# Swapping residues in a nanobody against a DUF2132 protein

A glutamate on a helix of the target, a DUF2132 domain-containing protein, meets four side chains of the starting nanobody: an arginine, an asparagine, a valine and a tyrosine. The structures and binding changes described here all come from computer prediction, with nothing measured at the bench.

Target: MPEFRSKDPLHGVTLERILVELVEFYGWEELARRVNVRVFQHDPTVPSGLKFLRKTPWAREKVEQLYRHMLREHPR

Starting nanobody: QVQLVESGGGLVQAGGSLRLSCAASGRTSSLNRMGWFRQAPGKEREFVAAINLNVGITYYADSVKGRFTISRDNAKNTVYLQMNSLKPEDTAVYYCAAQRAGRPGIKSPDDYDYWGQGTQVTVSS

Backbone model:
Amino acid sequence: MPEFRSKDPLHGVTLERILVELVEFYGWEELARRVNVRVFQHDPTVPSGLKFLRKTPWAREKVEQLYRHMLREHPR
Amino acid sequence: QVQLVESGGGLVQAGGSLRLSCAASGRTSSLNRMGWFRQAPGKEREFVAAINLNVGITYYADSVKGRFTISRDNAKNTVYLQMNSLKPEDTAVYYCAAQRAGRPGIKSPDDYDYWGQGTQVTVSS
């Protein structure tokens, strides 16, 4: 059975890259509103956000979904 | 709601250096990128450089790479453009510009929400 995830646009993209690109596009304020996690609300940094997302599968999934949305709406 | 004030322009000989400053005031927390455009007489306003205020990523026009450096001081709500190895073709009015979050474009004047008054840079041979 072929794995559908092999066509995932996030294949080979690190979580750090995803977060940096989201912050670069949205800024922390709008990113916090869209994902709604406290680590993005209070003195956020890329390292602190990554630490949280690596431990928090539901938040990581939200971040990955938002990244897919951003790529669909603003192709490179 | 956001005001941008440039300073540091002037007359300089070719090969020389200038440092431009742009201080932002007002509702600066909404800003995501700031940068510089320039306009020479008879030409369209063109992109020079930009910096992301949240992650510090920088963008440069090819014509200035290696000679110009953009930087930020978020505590002062100020961005700087260090211009080295200046050439007569760098002569223009330099404008500070700022954009809110969620803008996909970086290098068009239409991508920017707020503008300064401009500061003249003249490079003599």

Numbering is sequential along each chain, making that glutamate the target's Glu24. Every swap is made in the nanobody, on the running best.

## Proline 104 to tyrosine

Q: Is this mutant predicted to bind more tightly or more loosely than the starting design?

A: Far more loosely. Pro104, in CDR3, rests against the target's Phe25, whereas tyrosine lies against His74. Losing proline's rigid ring may also unsettle the loop.

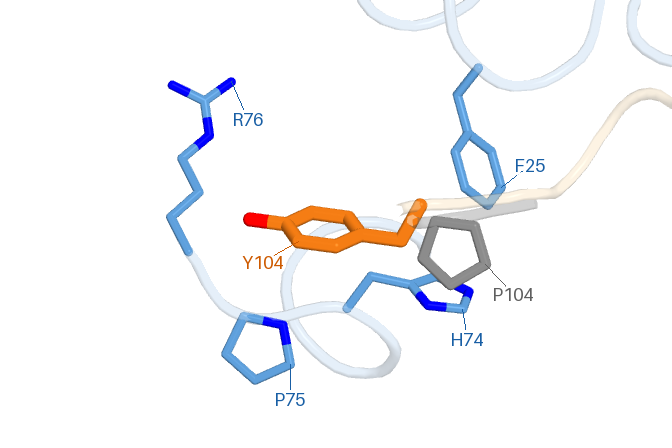
Proline 104 to tyrosine near Phe25 and His74, with the old side chain gray, the new one orange and target residues blue. In every panel, a dashed line is a polar contact in that particular model; the text goes by what most predictions agree on, which may be fewer bonds.

## Tyrosine 59 to proline

Q: Would ordering this mutant be expected to give me a better binder?

A: No, a much worse one. Tyr59, in CDR2, hydrogen-bonds to the target's Glu24. Proline cannot make that bond and may distort the strand, and no reliable binding arrangement emerges.

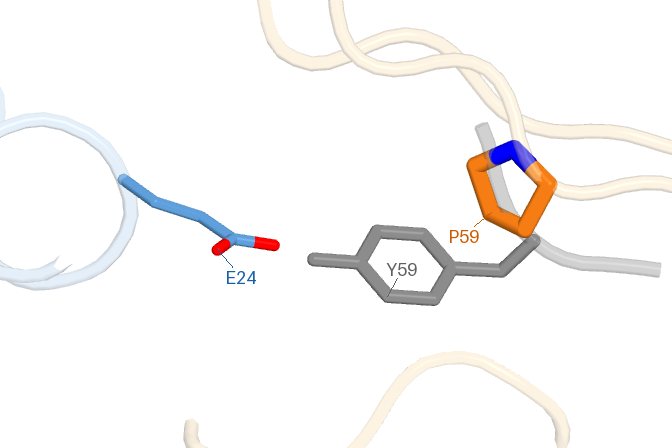
Tyrosine 59 to proline beside the target's Glu24.

## Asparagine 32 to tyrosine

Q: Suppose this swap is introduced. What happens to predicted binding?

A: It weakens sharply. Asn32, in CDR1, hydrogen-bonds to the target's backbone at Glu24 and Phe25. Tyrosine probably cannot reproduce the small amide's fit, though the mutant's placement is too uncertain to tell.

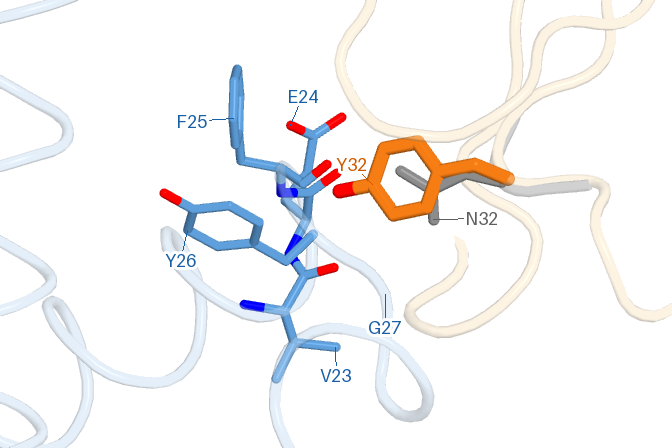
Asparagine 32 to tyrosine, laid onto the earlier pose beside target residues Val23 to Gly27.

## Proline 104 to isoleucine

Q: Which word fits this mutant's modelled binding, stronger or weaker?

A: Weaker, by a wide margin. Isoleucine might seem a suitable partner for the target's Phe25, yet the complex becomes uncertain. Together with the tyrosine mutant, this suggests that proline supplies loop shape as well as a greasy surface.

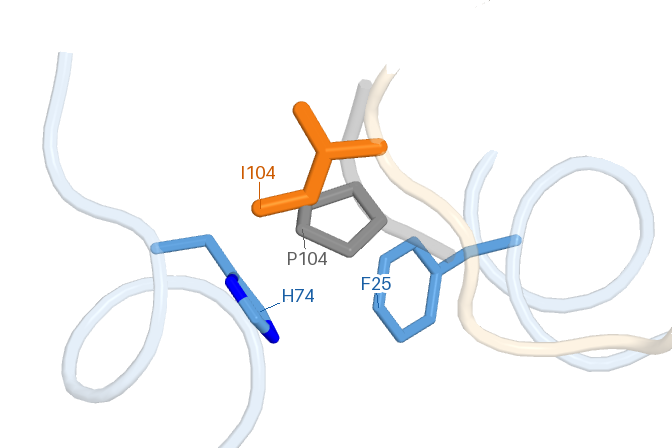
Proline 104 to isoleucine near the target's Phe25 and His74.

## Asparagine 54 to histidine

Q: Is this mutant a stronger predicted binder than the running best?

A: Yes, stronger. Asn54, in CDR2, lies against the target's Gly27 and Trp28. Histidine keeps both contacts and adds Val23, its flat ring plausibly covering more of this patch. His54 is carried forward.

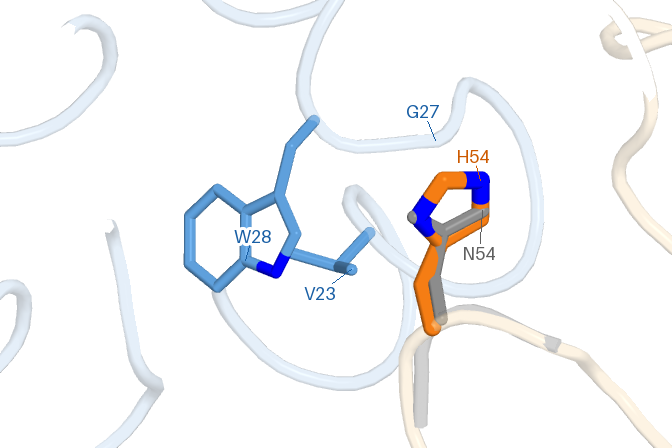
Asparagine 54 to histidine beside the target's Val23, Gly27 and Trp28.

## Isoleucine 57 to aspartate

Q: Could you tell me whether this mutant is modelled as binding more tightly or more loosely?

A: Much more loosely. Ile57, in CDR2, only grazes the target's Val20 and Glu24. Aspartate could bring a repelling charge near Glu24, but with no dependable pose, that remains an inference.

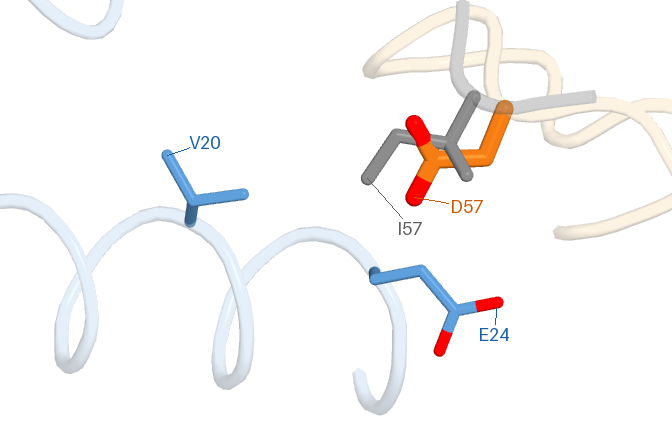
Isoleucine 57 to aspartate near the target's Val20 and Glu24.

## Arginine 103 to methionine

Q: Do the predictions promise a better binder if I order this one?

A: No, an equivalent one. Both side chains at this CDR3 position just brush the target's Phe25, so the positive charge seems to contribute little. Arg103 stays.

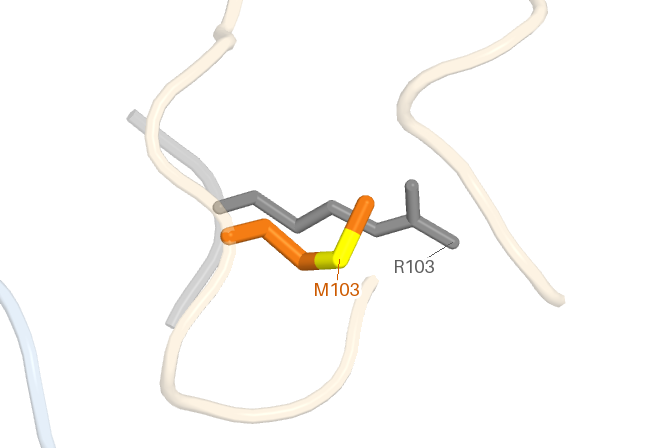
Arginine 103 to methionine, with no target residue close enough to draw.

## Glycine 102 to tryptophan

Q: What is this swap expected to do to binding?

A: Weaken it greatly. Gly102, in CDR3, makes a backbone-to-backbone hydrogen bond with the target's Phe25. Tryptophan keeps it and adds contacts with Tyr26, Glu30 and Arg34. Those gains do not explain the loss, though the large ring may fit awkwardly.

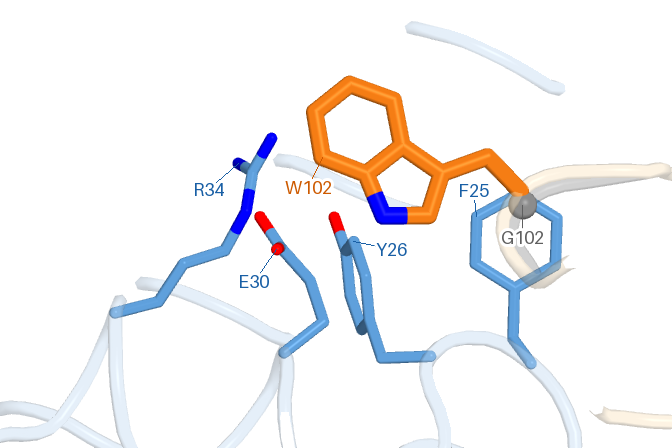
Glycine 102 to tryptophan among the target's Phe25, Tyr26, Glu30 and Arg34.

## Glycine 102 to alanine

Q: Stronger or weaker: which describes the computed binding?

A: Stronger. The backbone bond persists, and alanine now nestles against the target's Phe25 and Tyr26. A methyl group seems to suit a space where tryptophan is too much. Ala102 joins the running best.

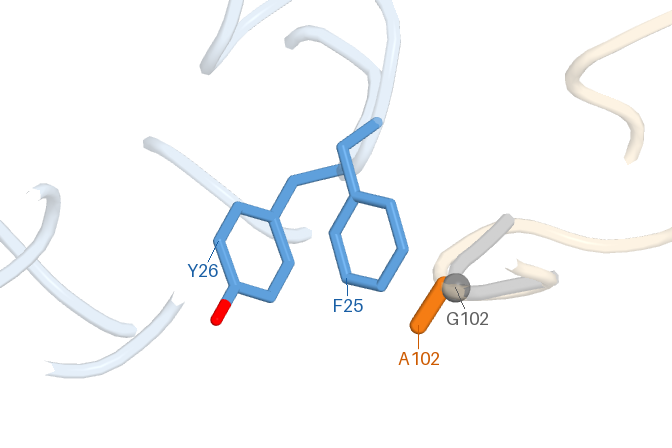
Glycine 102 to alanine beside the target's Phe25 and Tyr26.

## Alanine 101 to glycine

Q: Does this mutant outdo the running best in predicted binding?

A: Yes, it does. Ala101, in CDR3, leans on the target's Tyr26, while glycine only skims Phe25 and Tyr26. Elsewhere, the nanobody's Arg33 gains a hydrogen bond to the Glu24 backbone and its Asn32 settles against Gly27.

Ala102 loses its packing on Phe25, and the nanobody's Arg27 nears the target's similarly charged Arg33. On balance, removing the methyl may let the loops seat better. Gly101 is kept.

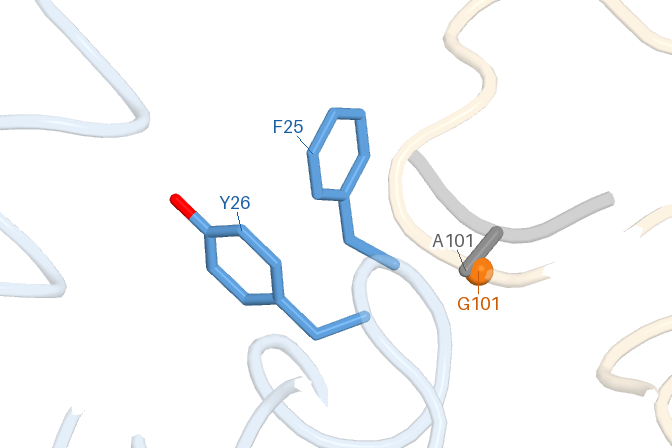
Alanine 101 to glycine beside the target's Phe25 and Tyr26.

## Histidine 54 to valine

Q: Is the predicted grip tighter or looser with this swap?

A: Far looser. His54 covers the target's Val23, Gly27 and Trp28, and with valine no convincing pose is found. A short, branched side chain may suit this patch less than the flat, polar ends of histidine and asparagine.

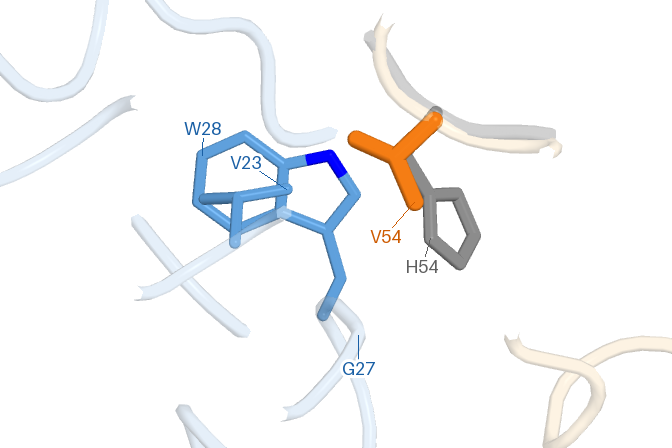
Histidine 54 to valine, laid onto the earlier pose near the target's Val23, Gly27 and Trp28.

## Isoleucine 57 to proline

Q: Should I expect a better binder from ordering this mutant?

A: No, a far worse one is predicted. Ile57 lightly touches the target's Glu24, whereas proline meets Gly27 with the nanobody docked differently. Given the aspartate result too, isoleucine may help support CDR2's shape.

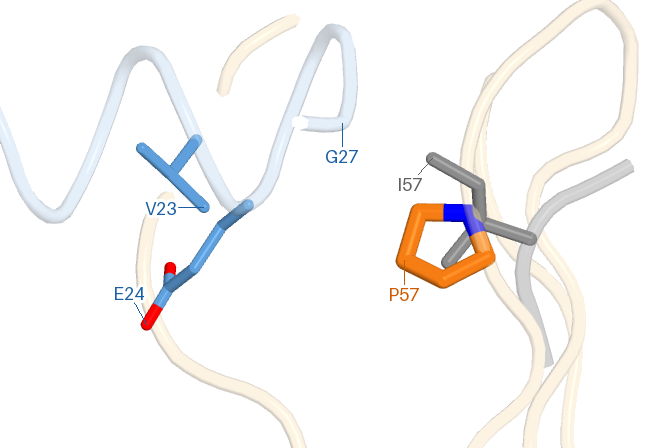
Isoleucine 57 to proline near the target's Val23, Glu24 and Gly27, with the old binder laid onto the new pose.

## Serine 29 to threonine

Q: Suppose threonine goes in here. How does modelled binding respond?

A: With little change. Both residues offer a hydroxyl from CDR1 that hydrogen-bonds to the target's Glu29, and the extra methyl appears neutral. Ser29 remains.

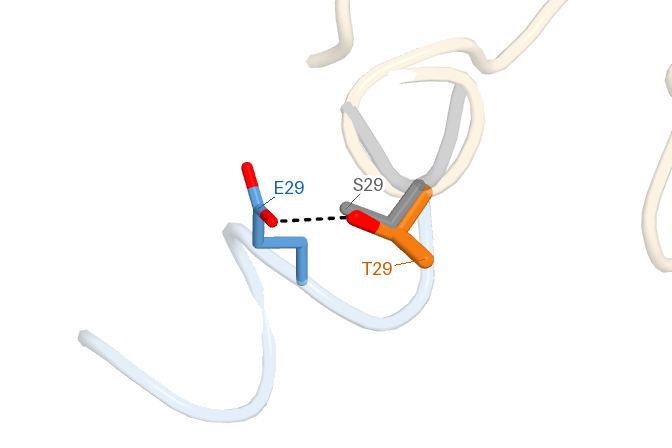
Serine 29 to threonine beside the target's Glu29.

## Asparagine 32 to threonine

Q: Would you call the predicted binding stronger or weaker?

A: Much weaker. In the running best, Asn32 hydrogen-bonds to the target's backbone at Glu24, Phe25 and Gly27. Threonine still touches Gly27 but bonds to the Tyr26 backbone instead, while the nanobody's Ala102 regains its packing on Phe25. A hydroxyl apparently cannot replace the amide's network.

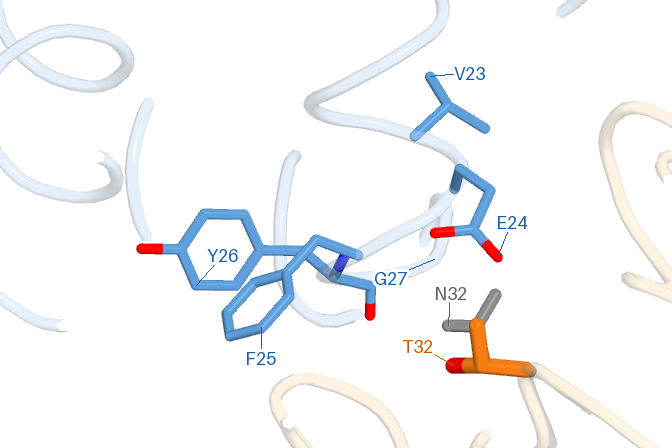
Asparagine 32 to threonine beside target residues Val23 to Gly27.

## Arginine 103 to lysine

Q: Is this mutant computed to bind more strongly than the running best?

A: No, about equally. Lysine, like arginine and methionine, makes only glancing contact with the target's Phe25, which probably explains the tolerance. Arg103 is retained.

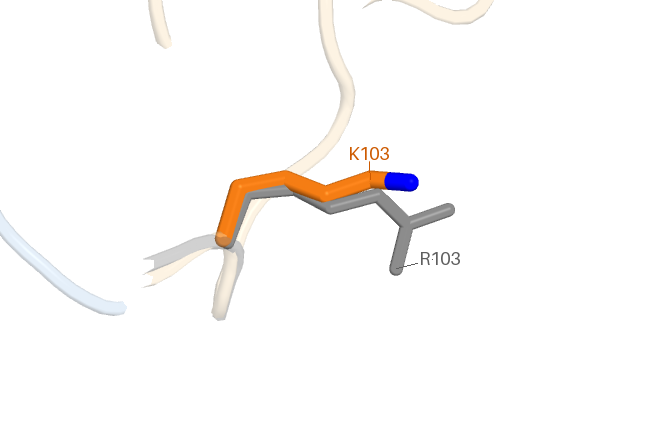
Arginine 103 to lysine, with no target residue within drawing range.

## Tyrosine 59 to phenylalanine

Q: Please tell me, does this mutant hold on more tightly or more loosely in the prediction?

A: More loosely. Phenylalanine lacks the hydroxyl that bonds to the target's Glu24, and scarcely reaches that residue. The loss is milder than with proline, suggesting that both the hydroxyl and the rest of the residue matter.

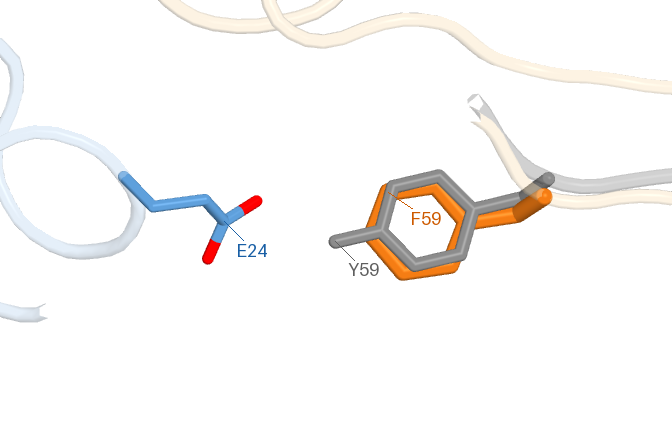
Tyrosine 59 to phenylalanine beside the target's Glu24.

## Asparagine 32 to phenylalanine

Q: Would this order buy me a better predicted binder?

A: No, an equivalent one. The nanobody adopts another pose, trading Asn32's backbone bonds for ring contacts with the target's Val20, Val23, Glu24 and Val46. This hydrophobic packing may compensate, though it does not explain why tyrosine fares so differently in the starting design. Asn32 stays.

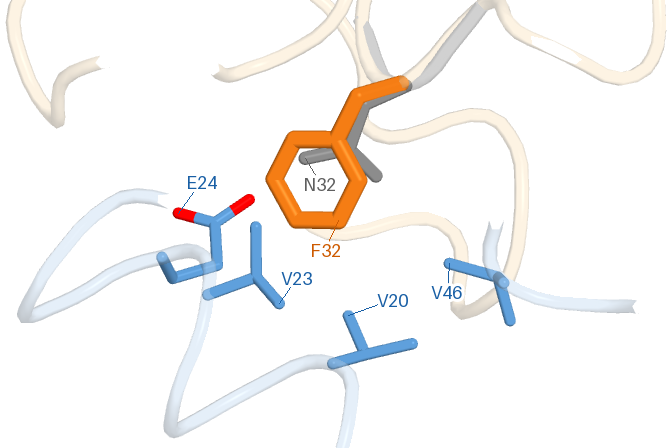
Asparagine 32 to phenylalanine near the target's Val20, Val23, Glu24 and Val46, with the old binder laid onto the new pose.

## Glycine 101 to aspartate

Q: What would this swap do to binding, as modelled?

A: Weaken it considerably. Glycine skims the target's Phe25 and Tyr26, but aspartate finds no lasting contact. The nanobody's Ser29 loses its bond to Glu29, and its Arg27 moves away from the target's Arg33. As with alanine, a side chain here may hinder seating.

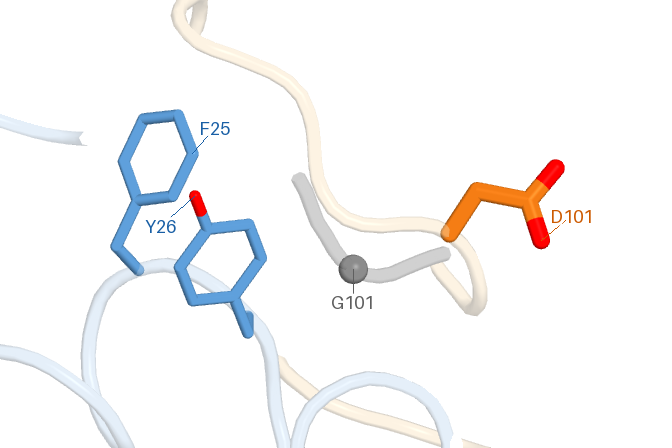
Glycine 101 to aspartate near the target's Phe25 and Tyr26.

## What this target wants

The best design combines asparagine 54 to histidine, glycine 102 to alanine and alanine 101 to glycine. Its interface is confidently modelled, and its predicted binding is far better than at the start.

Final nanobody: QVQLVESGGGLVQAGGSLRLSCAASGRTSSLNRMGWFRQAPGKEREFVAAINLHVGITYYADSVKGRFTISRDNAKNTVYLQMNSLKPEDTAVYYCAAQRGARPGIKSPDDYDYWGQGTQVTVSS

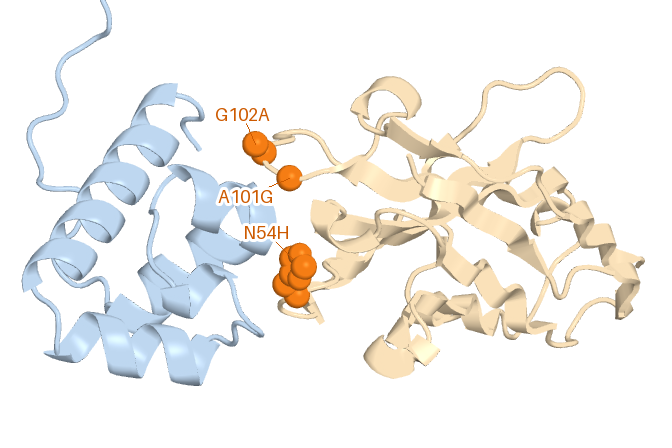
The final complex, with the target pale blue, the nanobody pale orange and the changed side chains as orange spheres.

The predictions favor surrounding the target's Glu24 with polar partners: a salt bridge from the nanobody's Arg33, a hydroxyl from Tyr59, and backbone hydrogen bonds from Asn32 and Asn52. They also favor histidine at nanobody position 54, over the target's Val23, Gly27 and Trp28.

In CDR3, they favor glycine at 101, alanine at 102 against the target's Tyr26, and proline at 104, which ends up against His74. Nanobody position 103 accepts methionine or lysine, and 29 takes either small hydroxyl residue.

The swaps to avoid, by these predictions, are tyrosine or threonine at 32, valine at 54, aspartate or proline at 57, aspartate at 101, tryptophan at 102, and those that remove Tyr59's hydroxyl or Pro104's ring.